# Fitting a nanobody to the strands of an amino acid-binding protein

The site on this amino acid-binding protein from Eubacteriales posed a mixed chemical problem. Its strands and loops presented aromatic and aliphatic side chains close to charged ones, so a binder had to cover hydrocarbon without stranding polar groups. Every structure and change in binding described here was computed, not measured.

Target, possibly a single domain: MIAQISIFAENRKGAMRKLTDVLGNAGIDIIALVTNDSAEFGIVRMIVSDPALAEKRLAQSGYMVHKDLVMAVDLEDRPGGLNRLLASIDESNTNIDYLYISYDRALSVPIAVIHSGDLEELEQCLKNQGYHVRSTGNFI

Starting nanobody: QVQLQESGGGLVQPGGSLRLSCAASGTNIGLIFMGWYRQAPGKERELVASISDNGRTIYAESVEGRFTISRDNVKNTLYLQMNSLKPEDTAMYYCRDIFRSSWGQGTQVTVSS

Here is the predicted structure of the unmutated complex.
Amino acid sequence: MIAQISIFAENRKGAMRKLTDVLGNAGIDIIALVTNDSAEFGIVRMIVSDPALAEKRLAQSGYMVHKDLVMAVDLEDRPGGLNRLLASIDESNTNIDYLYISYDRALSVPIAVIHSGDLEELEQCLKNQGYHVRSTGNFI
Amino acid sequence: QVQLQESGGGLVQPGGSLRLSCAASGTNIGLIFMGWYRQAPGKERELVASISDNGRTIYAESVEGRFTISRDNVKNTLYLQMNSLKPEDTAMYYCRDIFRSSWGQGTQVTVSS
């Protein structure tokens, strides 16, 4: 399991640039990012090089920020890989809160990033089915 | 598994007040970021108000000064006090564990003469 940062952000001009400036000024690299926007506010989720420092610096800048654990799973790099992963998860007795796709450039491997209330159970289920689940420090 | 149950909606005249409640289980609302969202017919769900783990609050422009988000950590319950209600506030109201994207079932608020 790996750390993710989630930020509650205003949906207005320049908001993403200001947020990323905070991280850039702290020397923090953004490895993966996804955003879900609404009319006035959205949620930005990211994988970063220093999650603890990122959380601290974003909070000091007045952001509503949360650090949480997510699962990173290697995907088959061929058509239908995500659907087969989702079918494997459906066989478990767990729910996914959300999922997004990232990429490990060093290994040329697509990555599914998954949040669930039952990450430990989901991790074991996927490992038993032969999936490679990333541990701390081996996701770029 | 997080479970959220909204209550307190109803029909009210313009200028009236309602207090919504959201009972939570499977999580501790004092340690997470909670929010109230609403969805009017034919519109997308929008944020109304949010409260952080340390009690900081944010409000949508359309409700600022009229609505108050709060919580009772002993009862594990989130509240929305809605004052000076307008017909534009008519919507289904949902509570949410913001960062885990967990939603309640919703409670209807209707503001009509």

Numbering runs sequentially along each chain rather than following an antibody scheme. At the start, the binder's Leu47 and Ile58 lay against target Phe8 and Phe41, while its Phe33 and Ile58 met target Met64. CDR3 rested on the strands and hydrogen-bonded to target Arg45.

## 1. F99R

The binder's Phe99, in CDR3, contacted target Ser6, Ile7, Phe8, Ile43, Val65 and His66, and its backbone hydrogen-bonded to target Arg45. Replacing it with arginine was predicted to reduce binding. No reliable pose emerged, probably because a charged chain suited neither the largely nonpolar surface nor the nearby Arg45.

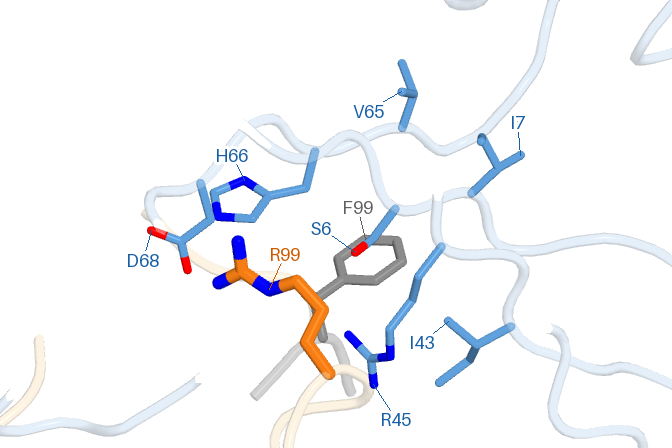
F99R overlaid on the earlier pose near target Ser6, Ile43 and Arg45, with the old side chain gray, the new one orange and target residues blue. Only one of the repeated predictions is pictured each time, with dashes for its possible hydrogen bonds; only those that persist from model to model count as bonds in the text.

## 2. S50N

Ser50, in the binder's CDR2, only grazed target Phe8 and Met64. When S50N was introduced, predicted binding improved. Asparagine settled against both residues, suggesting that its modest extra length filled a gap. The mutation was kept.

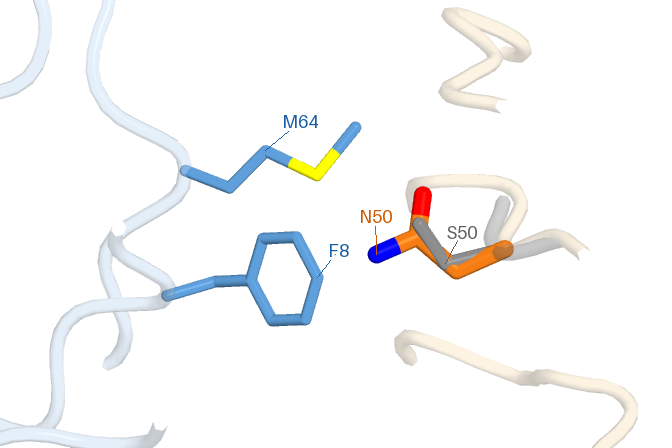
S50N beside target Phe8 and Met64.

## 3. I98R

The binder's Ile98, in CDR3, rested against target Ile43. In the I98R variant, the modelled hold on the target was much weaker. The complex had no dependable pose, plausibly because a hydrophobic pairing had been traded for a charge that was costly to bury.

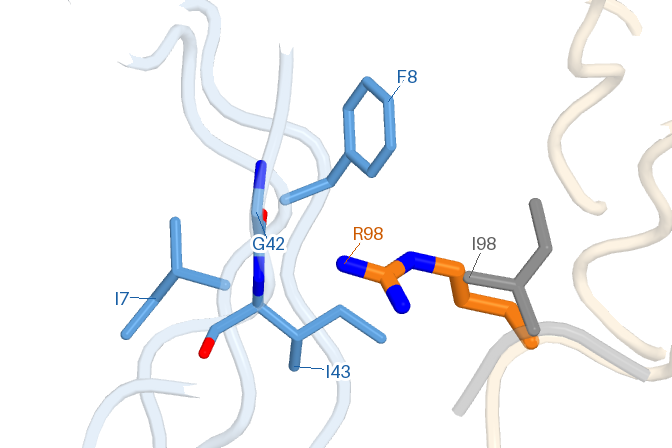
I98R overlaid on the earlier pose near target Phe8 and Ile43.

## 4. F99W

Phe99 still occupied the target patch running from Ser6 to His66. With tryptophan there, the binder was expected to bind more tightly, and F99W was carried forward.

The indole exchanged target Ile43 for Met64 and kept the other contacts, including the backbone bond to Arg45. Its broader face may have covered the strands better. Elsewhere, binder Phe33 reached target Phe8 and binder Arg100 reached target Asp97, while Asn50 eased away from Phe8 and Met64.

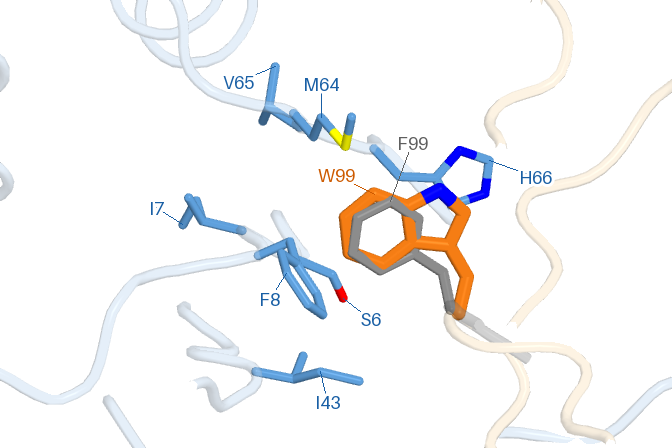
F99W among target Ser6, Phe8, Ile43, Met64 and His66.

## 5. R56Y

The binder's Arg56, in CDR2, hydrogen-bonded to the backbone of target Gly62 and leaned on Met64. The prediction for R56Y was a large loss of binding. No pose was well defined. A rigid phenol presumably could not reproduce arginine's combination of a flexible stem and a hydrogen-donating tip.

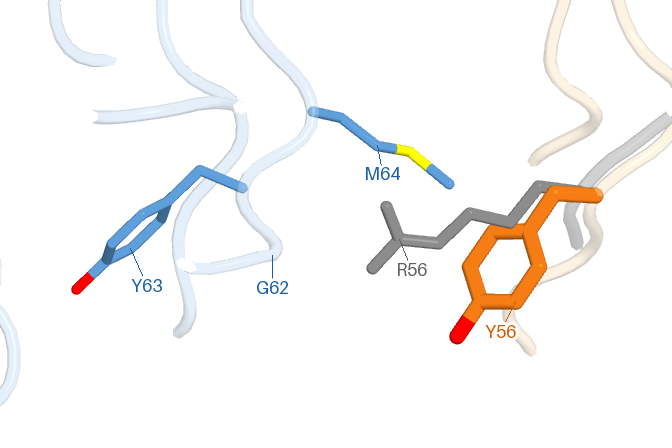
R56Y overlaid on the earlier pose near target Gly62, Tyr63 and Met64.

## 6. N50I

By now the binder's Asn50 only brushed target Phe8 and Met64. Introducing isoleucine left computed binding essentially unchanged. Ile50 made fuller contact with both, so greater hydrophobicity alone apparently bought little here. The best design so far retained asparagine.

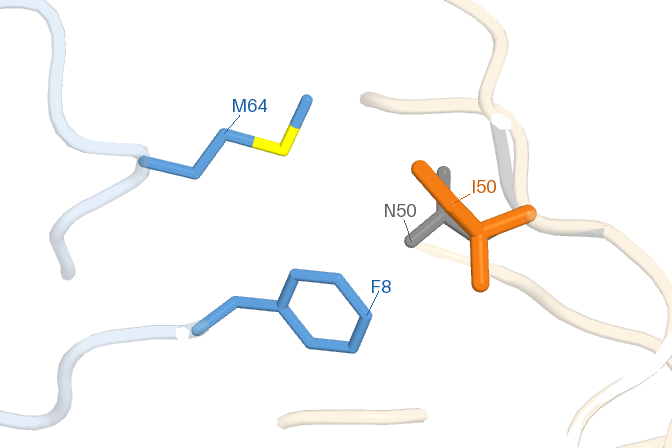
N50I beside target Phe8 and Met64.

## 7. N50F

N50F placed an aromatic ring at the same lightly engaged binder position, facing target Phe8 and Met64. The variant's predicted grip was far weaker. Phe50 touched both, but binder Phe33 lost target Phe8, Trp99 lost Val65, and Arg100 lost Asp97. The ring seemed to make room for itself at its neighbours' expense.

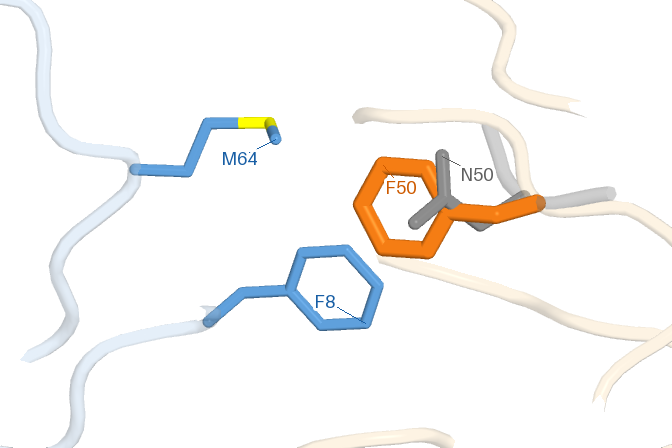
N50F beside target Phe8 and Met64.

## 8. W99Y

The binder's Trp99 spanned target Ser6 to Phe8 and Met64 to His66. With tyrosine instead, the design was modelled as binding much more loosely, and its placement became uncertain. Since phenylalanine had been accommodated here, ring size alone was an unlikely explanation. The hydroxyl may have lacked a suitable partner.

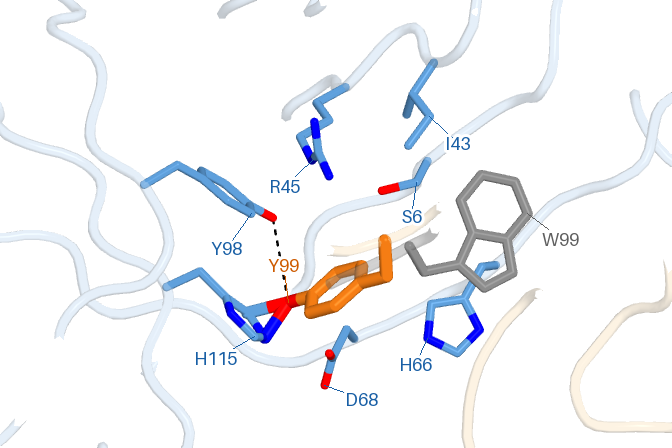
W99Y near target Ser6, Ile43, Arg45 and His66.

## 9. R96Y

Arg96, at the base of the binder's CDR3, sat near target Arg45, a like charge. Changing it to tyrosine sharply reduced predicted binding. Tyr96 merely skimmed target Ile43, and binder Arg100 lost its contact with target Asp97. Removing the apparent repulsion did not pay, perhaps because Arg96 helped shape the loop, though the contacts did not establish that.

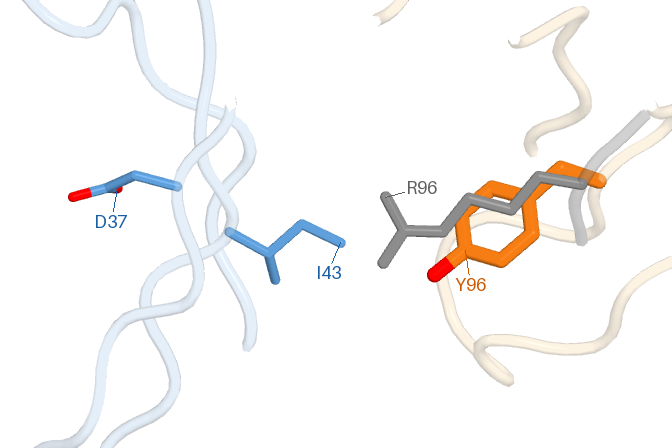
R96Y near target Asp37 and Ile43.

## 10. W99Q

W99Q replaced the binder's indole, which covered target Phe8, Met64 and their neighbours, with an amide. Computed binding was greatly weakened, and no convincing pose remained. Glutamine probably offered too little nonpolar surface for this patch.

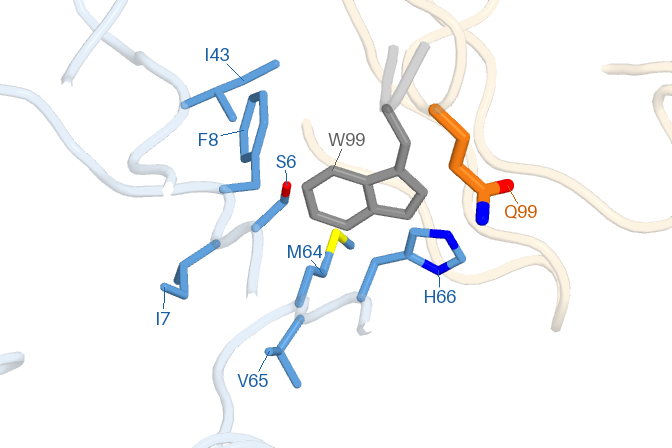
W99Q overlaid on the earlier pose near target Phe8, Met64, Val65 and His66.

## 11. F33L

The binder's Phe33, in CDR1, lay against target Phe8 and Met64. In the F33L variant, the hold was predicted to be much stronger, and this became the best design so far.

Leucine kept both contacts, and binder Asn50 closed in on the same pair again. The smaller side chain may have relieved crowding, letting both binder residues fit against the target together.

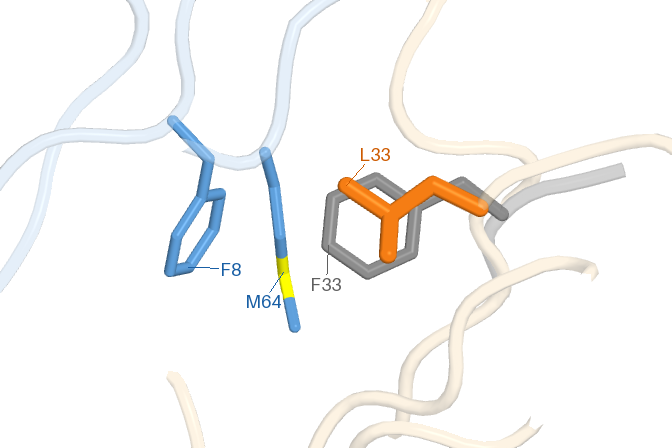
F33L beside target Phe8 and Met64.

## 12. S102P

Ser102, in the binder's CDR3, made only glancing contact with target Asp97. With proline there, the design was expected to bind far more loosely.

Pro102 had no persistent target contact. Binder Trp99 gained target Ile43, but Leu33 and Asn50 lost Phe8, and Arg96 no longer sat near Arg45. Proline restricts the backbone and removes an amide hydrogen, so it may have distorted the loop, with effects reaching across the interface.

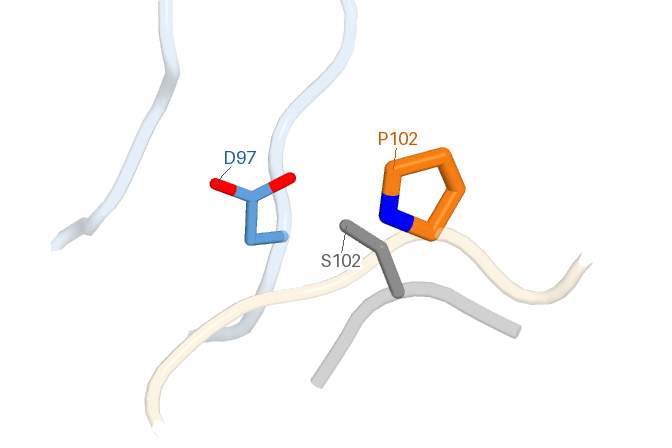
S102P near target Asp97.

## 13. N50K

The binder's Asn50 now sat firmly against target Phe8 and Met64. Lysine in its place brought a large predicted drop in binding. Lys50 kept both contacts, but binder Arg56 lost its bond to target Gly62, and Ile58 left Phe8 and Met64. The long, charged chain probably disturbed the rest of CDR2.

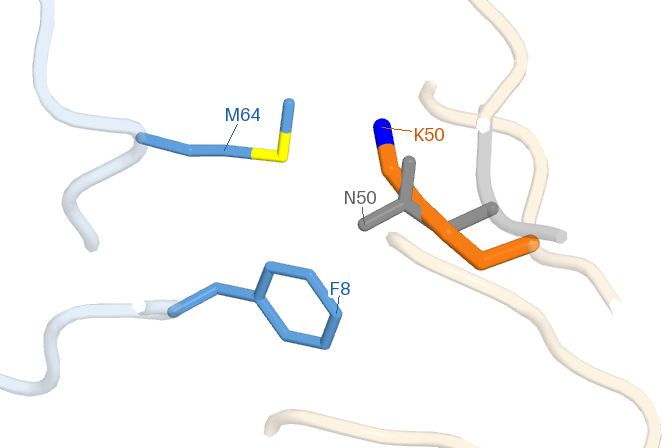
N50K beside target Phe8 and Met64.

## 14. N50S

N50S restored the original serine where the binder's asparagine met target Phe8 and Met64. With this reversion, modelled binding weakened. Serine only brushed Phe8 and missed Met64, suggesting that asparagine's reach remained useful alongside Leu33 and Trp99.

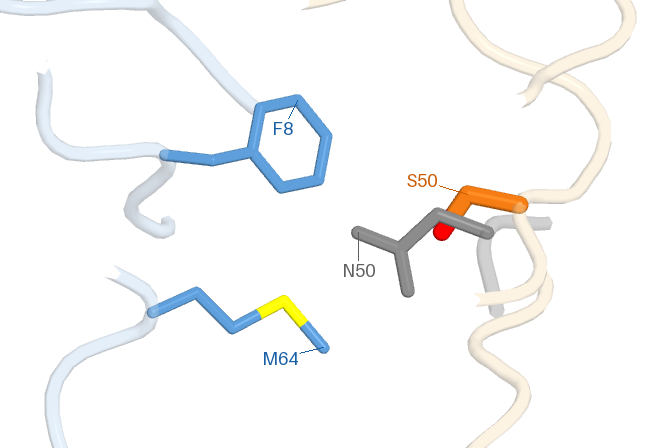
N50S beside target Phe8 and Met64.

## 15. W99Y

Tyrosine again replaced binder Trp99, now with Leu33 present and the indole's contacts from target Ser6 to His66 unchanged. The predicted hold was much weaker, and the pose was again unresolved. Whatever room leucine had freed did not appear to make tyrosine acceptable.

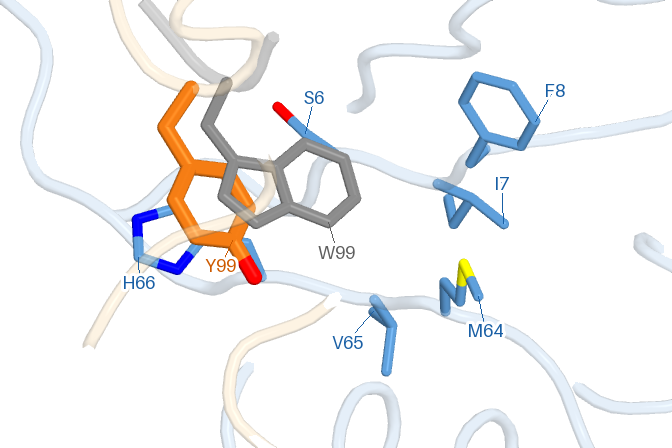
W99Y overlaid on the earlier pose near target Ser6, Phe8, Met64 and His66.

## 16. S52L

Ser52, in the binder's CDR2, lay at the edge of target Met64. The S52L variant was computed to bind far more loosely.

Leucine reached target Phe8 and Met64, but the pose shifted. Binder Leu47 and Asn50 lost Phe8, and Leu33 lost Met64. New contacts from binder Leu47 to target Glu40 and from Asp53 to Met64 did not compensate, nor did a salt bridge from Arg56 to target Glu10. The added bulk likely displaced a better arrangement.

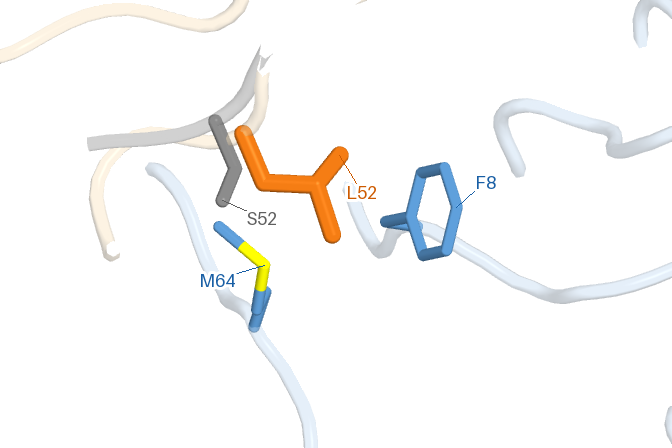
S52L beside target Phe8 and Met64, with the old binder overlaid on the new pose.

## What this target wants from a binder

The best design overall carried F33L, S50N and F99W. It was predicted to bind far better than the starting nanobody, with a confidently modelled interface.

Final sequence: QVQLQESGGGLVQPGGSLRLSCAASGTNIGLILMGWYRQAPGKERELVANISDNGRTIYAESVEGRFTISRDNVKNTLYLQMNSLKPEDTAMYYCRDIWRSSWGQGTQVTVSS

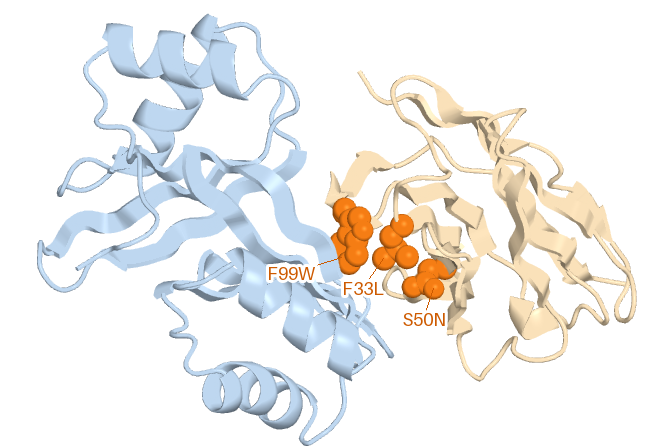
The final complex, with the target pale blue, the binder pale orange and the side chains that differ from the start as orange spheres.

The predictions favored a closely fitted cover over target Phe8 and Met64. Binder position 99 did best with a broad aromatic, tryptophan ahead of phenylalanine, while tyrosine, glutamine and arginine fared poorly. Around it, moderate size was preferred: leucine at 33, isoleucine over arginine at 98, and asparagine at 50, where isoleucine was comparable before Leu33 arrived. Binder Leu47 and Ile58 extended the cover to target Phe41, but were never varied.

At the polar edges, the models favored keeping binder Arg56 for its bond to target Gly62, and Arg96 despite the neighbouring like charge. The final interface also included hydrogen bonds from binder Ser101 and the Trp99 backbone to target Arg45, another from the Glu61 backbone to target Glu40, and a salt bridge from binder Arg100 to target Asp97. Those side chains at 61, 100 and 101 went untested.

The predictions argued against positive charge at binder positions 50, 98 and 99, tyrosine at 56 and 96, proline at 102, and added bulk such as phenylalanine at 50 or leucine at 52. They favored side chains that reached Phe8 and Met64 while leaving their neighbours room to do the same.